The target was a BrnT family toxin from Dyadobacter. Its binding site combined the N-terminal loop, part of a nearby strand and the C-terminal helix.

Target sequence: MHIILVDLQLAPLNFDWDKGNERKSEEKHQILNIEAESTFRDLDRLILISNRSREVRFLCIGTSFLKRILTSYFLVRDGKVRIIGTRVAREKEKELYCKSK

Starting minibinder, 93 residues: SEEEEIDRALRLFRKILIAALVLSDDEEIREAAEEALRLHDSRSKEELREKVREVYRESGGRISFAEAAKRALGSPEHREALSAVMSQFFVDQ

Co-folded model of the target and the binder:
Amino acid sequence: MHIILVDLQLAPLNFDWDKGNERKSEEKHQILNIEAESTFRDLDRLILISNRSREVRFLCIGTSFLKRILTSYFLVRDGKVRIIGTRVAREKEKELYCKSK
Amino acid sequence: SEEEEIDRALRLFRKILIAALVLSDDEEIREAAEEALRLHDSRSKEELREKVREVYRESGGRISFAEAAKRALGSPEHREALSAVMSQFFVDQ
């Protein structure tokens, strides 16, 4: 896995939810949107460049307010964070995050 | 402020070193990252800030704070490997 860290300026945090993304993480992974959002407020979060598509997208790895480590796949549109999906972080992602604290 | 930029650069540099240690298959890369991390973690925050500030000001502000952190906390023996760490695991936005 090729991982590239990025120093992305997201303050102030605003989130973009609509019918295209608002139910995906809850239905697939039982993660509410507000929990996914909370990982972006984690000061120890990691933001990585994702190369899954031609459009520039990112991963955010952070601890939620429920104390679990989540990974969100997202893009930035009109100054807002648009979360495409959020899941529990994979083992390598947890290792990277925990060691980077 | 300058202090906030230095703190941000130090946190970022540490994250980059960890990424290199966890993910690189290149022994020279891992060795350089491990030594830089050891030097970083053996010093107080105030020592780290002072080292970064000194390098940044000696450059006349012509380098980024991330580059200043690399120079301040990297060993001369690993200079080329640390530059590779930065290029492989980090992009400056």

Nothing here was measured: all structures and outcomes were computed predictions.

At the start, binder helix 1 lay against both ends of the target chain, from I3, L5 and D7 to E95, K99 and S100. Near the binder's C-terminus, F89 and V91 formed backbone hydrogen bonds with target L5. Each replacement was made in, and compared with, the best design so far, called the parent sequence.

## Design 1: V22H

V22H left predicted binding essentially unchanged and was not kept. In helix 1, valine had touched target E95 and K99, whereas histidine touched only K99. Elsewhere, binder K15 and Q93 gained contacts and I16 lost its contact, possibly balancing out.

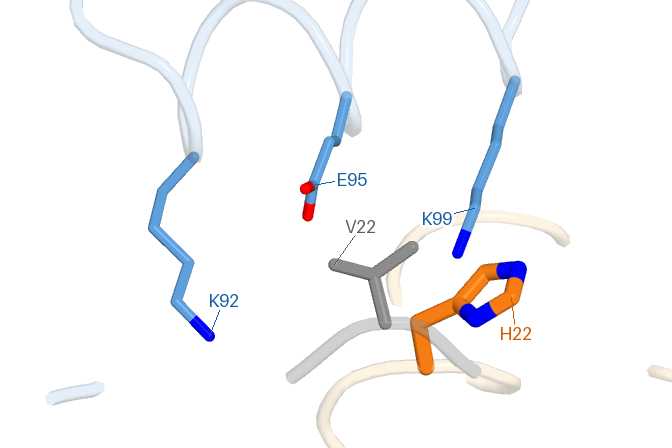
V22H near target K92, E95 and K99, with the old side chain gray, the new one orange and target residues blue. Only one of the repeated predictions is pictured each time, with dashes for its possible hydrogen bonds; the description keeps to bonds found in a majority of the models.

## Design 2: R8Q

R8Q ranked worse. This helix 1 arginine had formed a salt bridge with target D7 and a hydrogen bond with Q9. The variant could not be placed reliably, but losing the positive charge opposite D7 was a plausible cause.

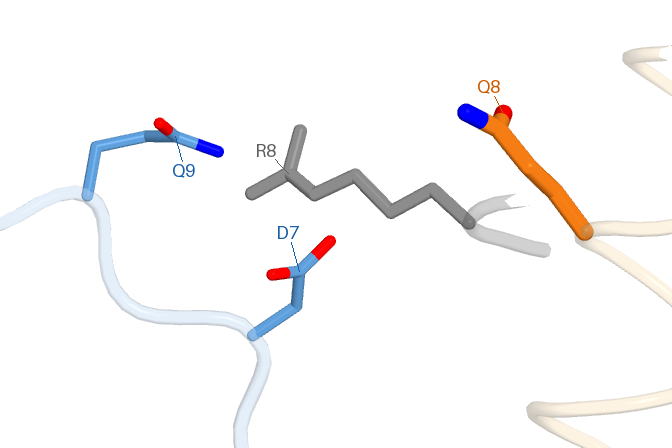
R8Q beside target D7 and Q9.

## Design 3: R14P

With R14P, predicted affinity was lower. Arginine had hydrogen-bonded to the backbone of target S100 and K101, and no dependable model of the new complex emerged. Proline cannot donate those bonds and probably also distorted helix 1.

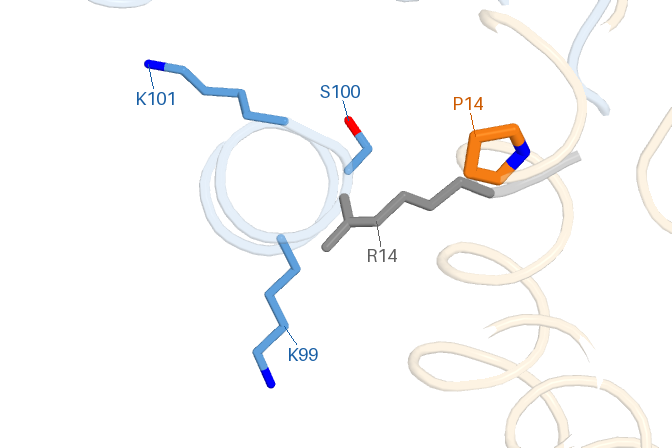
R14P with target K99, S100 and K101.

## Design 4: L23F

L23F was predicted to bind far better and entered the parent sequence. From helix 1, leucine had reached only target I3. Phenylalanine kept I3 and added K92 and L96, while the backbone of binder V22 gained a hydrogen bond to target K92. The larger ring apparently bridged the target's N-terminal loop and C-terminal helix.

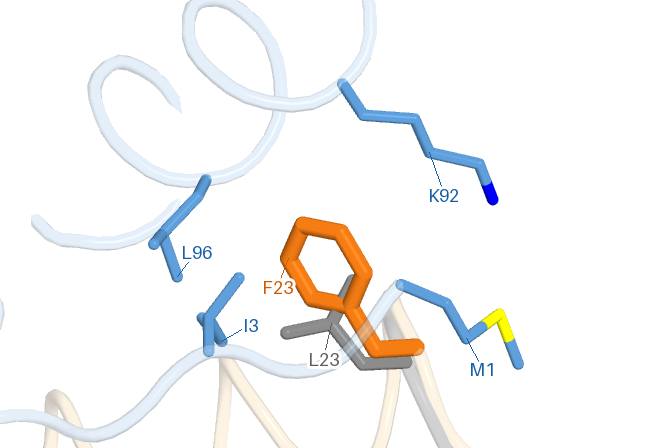
L23F among target M1, I3, K92 and L96.

## Design 5: F90D

Predicted binding was sharply reduced by F90D. In the binder's tail loop, phenylalanine had rested against target L5 and V6. The variant's placement was uncertain, but a short, charged side chain was probably a poor partner for these hydrophobic residues.

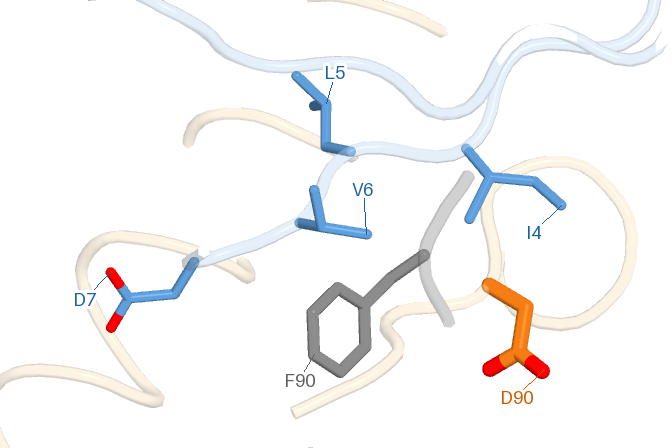
F90D alongside target I4, L5, V6 and D7.

## Design 6: V91K

V91K ranked about level with the parent sequence, so valine stayed. Lysine in the tail loop gave up packing against target I4 and V6 but retained I49 and the backbone hydrogen bond with L5. Backbone pairing depends little on the side chain, which may explain the tolerance.

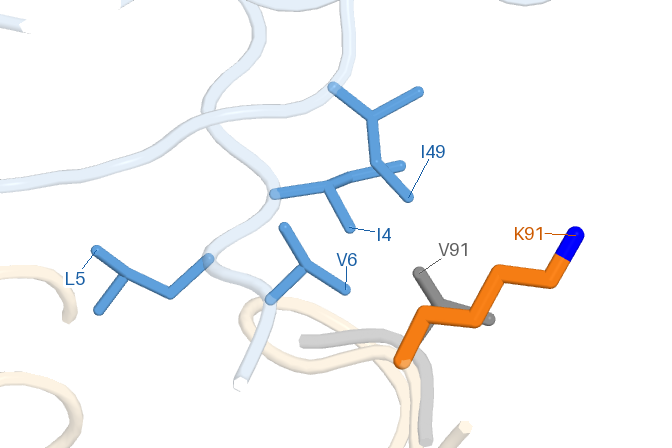
V91K with target I4, L5, V6 and I49.

## Design 7: Q88S

Q88S was expected neither to help nor to hurt and was not carried forward. At this helix 5 position, both glutamine and serine only grazed target I3 and I4, so shortening the side chain presumably cost little.

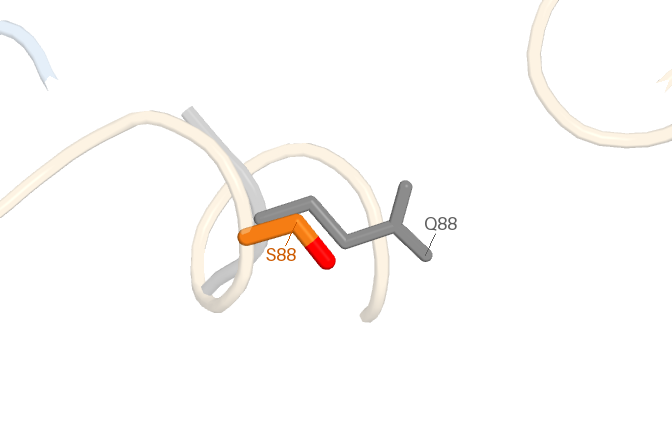
Q88S, with no target residue close enough to be drawn.

## Design 8: I16W

I16W ranked far worse. Isoleucine in helix 1 had sat against target L5, and the tryptophan variant yielded no trustworthy arrangement. Both residues are hydrophobic, so the bulk or shape of the indole was the likelier problem.

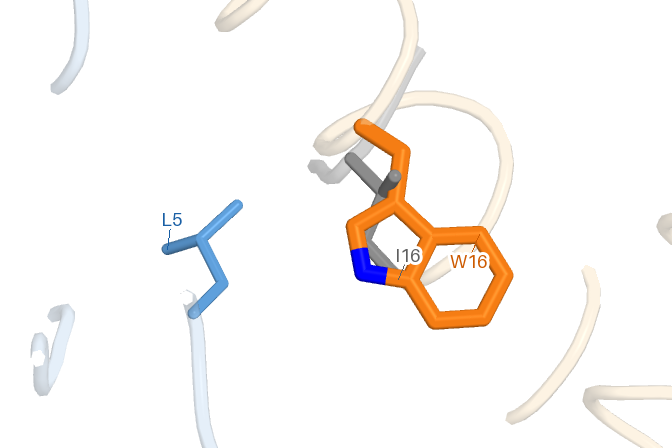
I16W next to target L5.

## Design 9: F23W

F23W was predicted to bind worse. Tryptophan kept target I3 and K92 but exchanged L96 for M1, and binder R8 lost its salt bridge with target D7. The double ring may have been too large to sit here without shifting the rest of helix 1.

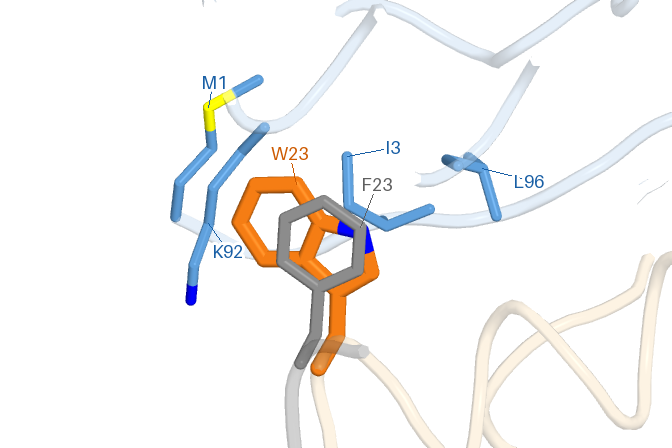
F23W among target M1, I3, K92 and L96.

## Design 10: V22I

Predicted affinity was much higher with V22I, which joined L23F in the parent sequence. Valine had touched target E95 and made a backbone hydrogen bond to K92; isoleucine packed against K92, E95 and L96. Binder I18 also reached target L96, although binder R14 lost its bond to target K101. One extra carbon seemed to tighten the fit against the target helix.

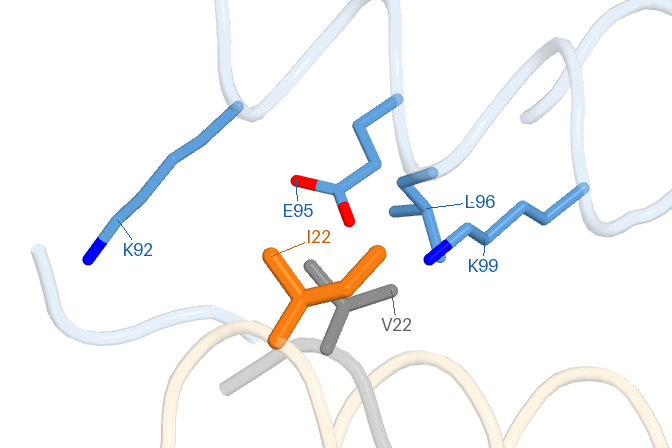
V22I facing target K92, E95, L96 and K99.

## Design 11: I18E

I18E was expected to hurt greatly. This helix 1 isoleucine had lain against target L96 and K99, and the variant could not be positioned with confidence. Glutamate might seem a natural partner for lysine, but the spot probably called for nonpolar packing against the leucine and the lysine's hydrocarbon stem.

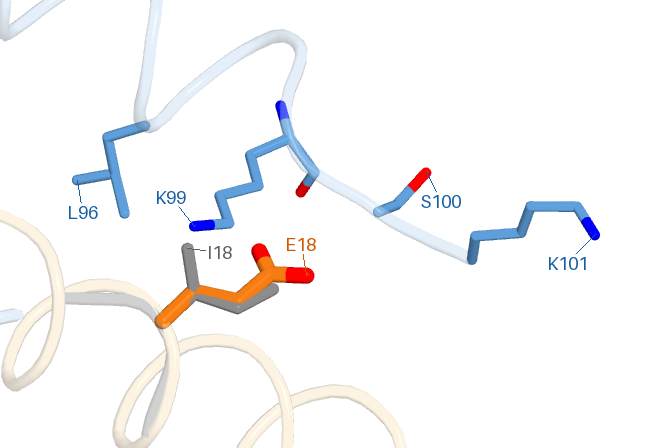
I18E near target L96, K99, S100 and K101.

## Design 12: I22Y

I22Y reduced predicted binding. Tyrosine touched only target K99, abandoning K92, E95 and L96. Binder I18, F23 and V91 also lost contacts, while L12 and R14 gained some. Like histidine earlier, the ring appeared unable to settle where isoleucine fitted.

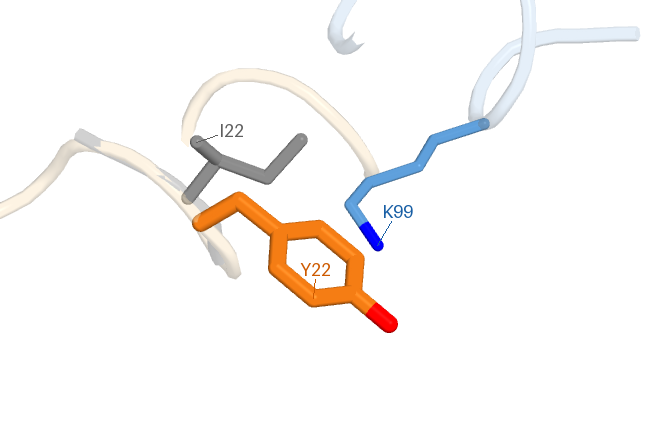
I22Y near target K99, with the old binder laid onto the new pose.

## Design 13: K15H

K15H ranked below the parent sequence. Histidine in helix 1 preserved lysine's packing against target L46 and S100 and even added a hydrogen bond to the S100 backbone. Elsewhere, binder R14 gained a bond to target S100, while binder I18 and F90 lost target L96 and L5, respectively. These mixed changes did not clearly explain the result.

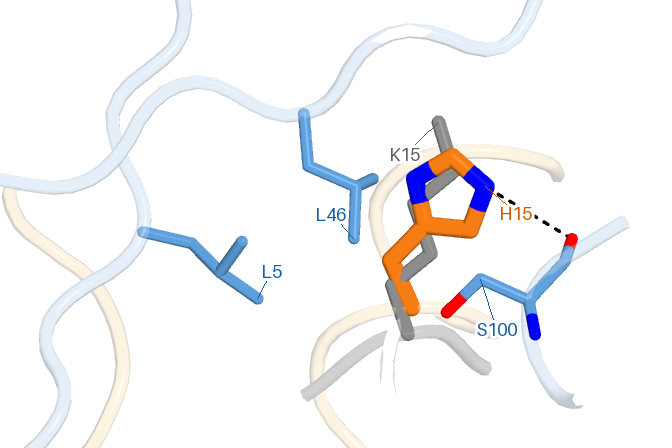
K15H with target L5, L46 and S100.

## Design 14: L12M

L12M improved predicted binding and was added to the parent sequence. Leucine at this helix 1 position had by then no stable contact with the target, whereas methionine reached L5 and D7. Binder Q88 also gained a backbone hydrogen bond to target H2, though binder K15 and V91 lost some packing. The longer, flexible side chain probably closed a gap beside the N-terminal loop.

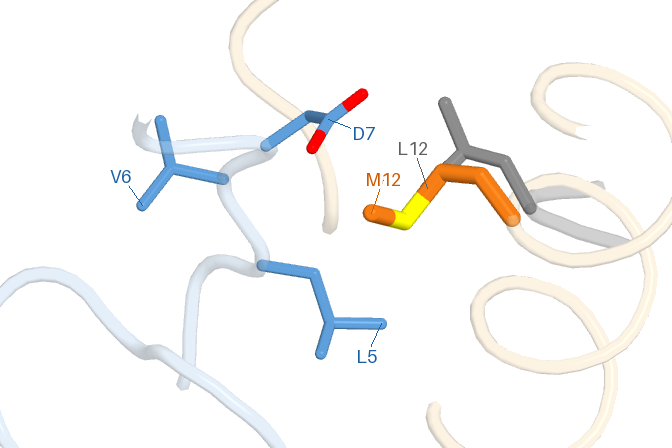
L12M beside target L5, V6 and D7.

## Design 15: F23Y

With F23Y, predicted affinity was about the same, and phenylalanine was retained. Tyrosine held target I3 and K92 but lost M1 and L96. This suggested that a single aromatic ring spanning loop and helix mattered more than its exact set of neighbours.

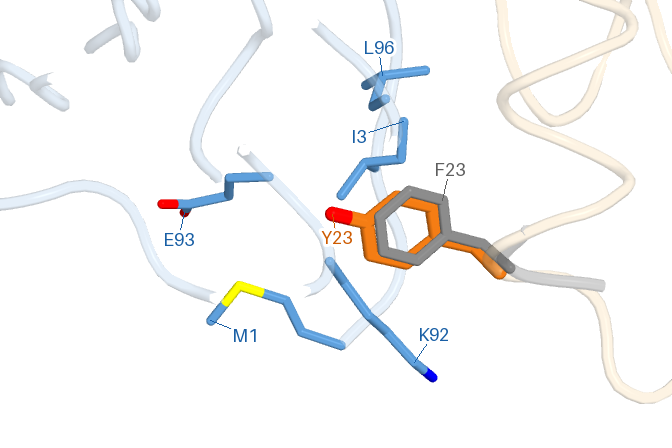
F23Y among target M1, I3, K92, E93 and L96.

## Design 16: K15R

K15R made no appreciable difference to the ranking and was not adopted. Arginine leaned on target L46 as lysine had, with some reshuffling of contacts at binder I16 and I18. Taken with histidine, this suggested a preference for a long, positively charged side chain.

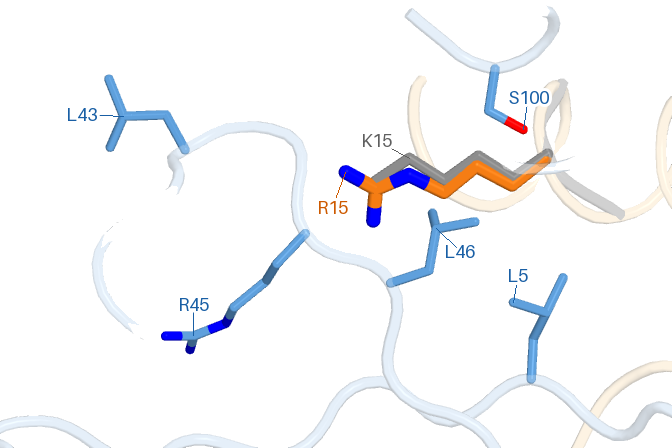
K15R near target L5, L43, R45, L46 and S100.

## Design 17: F89Y

Predicted binding was effectively unchanged by F89Y, so the parent sequence stood. In helix 5, tyrosine kept the packing against target I3 and the backbone hydrogen bond with L5. Binder I18 lost target L96 and binder Q88 lost its bond to target H2, at no evident cost.

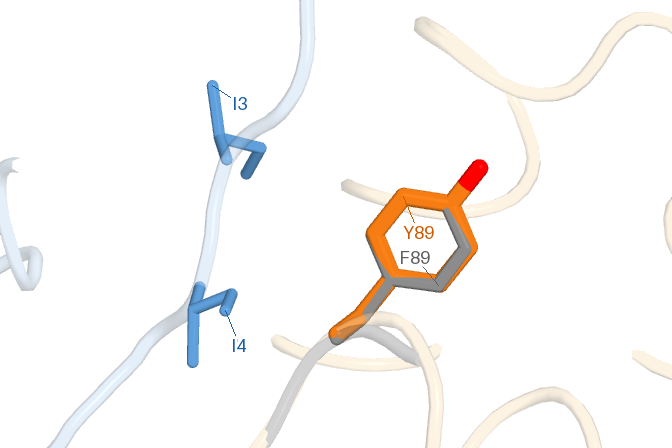
F89Y beside target I3 and I4.

## The final design

The best design was L12M+V22I+L23F, which ranked far better than the start and had a confidently predicted interface.

Final sequence: SEEEEIDRALRMFRKILIAALIFSDDEEIREAAEEALRLHDSRSKEELREKVREVYRESGGRISFAEAAKRALGSPEHREALSAVMSQFFVDQ

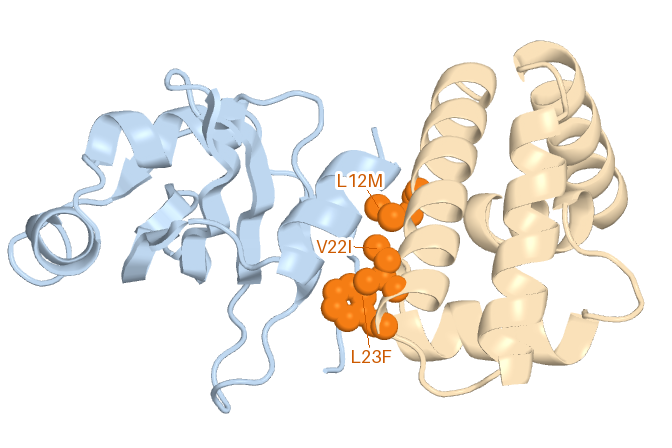
The whole final complex, with the target pale blue, the binder pale orange and the side chains of L12M+V22I+L23F as orange spheres.

## What this target wants from a binder

The predictions favored a closely fitted hydrophobic face on binder helix 1. Position 23 did best with phenylalanine or tyrosine between target I3 and K92, position 22 with isoleucine against the target's C-terminal helix, and position 12 with methionine reaching target L5 and D7. Binder I16 and I18 completed that face. Around it, the predictions favored arginine at binder positions 8 and 14, and lysine or arginine at 15.

The binder's C-terminal end supplied backbone pairing with target L5 through positions 89 and 91, and hydrophobic packing through F90. Positions 88, 89 and 91 each tolerated the replacement tried. The changes to avoid in the binder were negative charge at 18 or 90, tryptophan at 16 or 23, a ring in place of isoleucine at 22, glutamine at 8, proline at 14 and histidine at 15.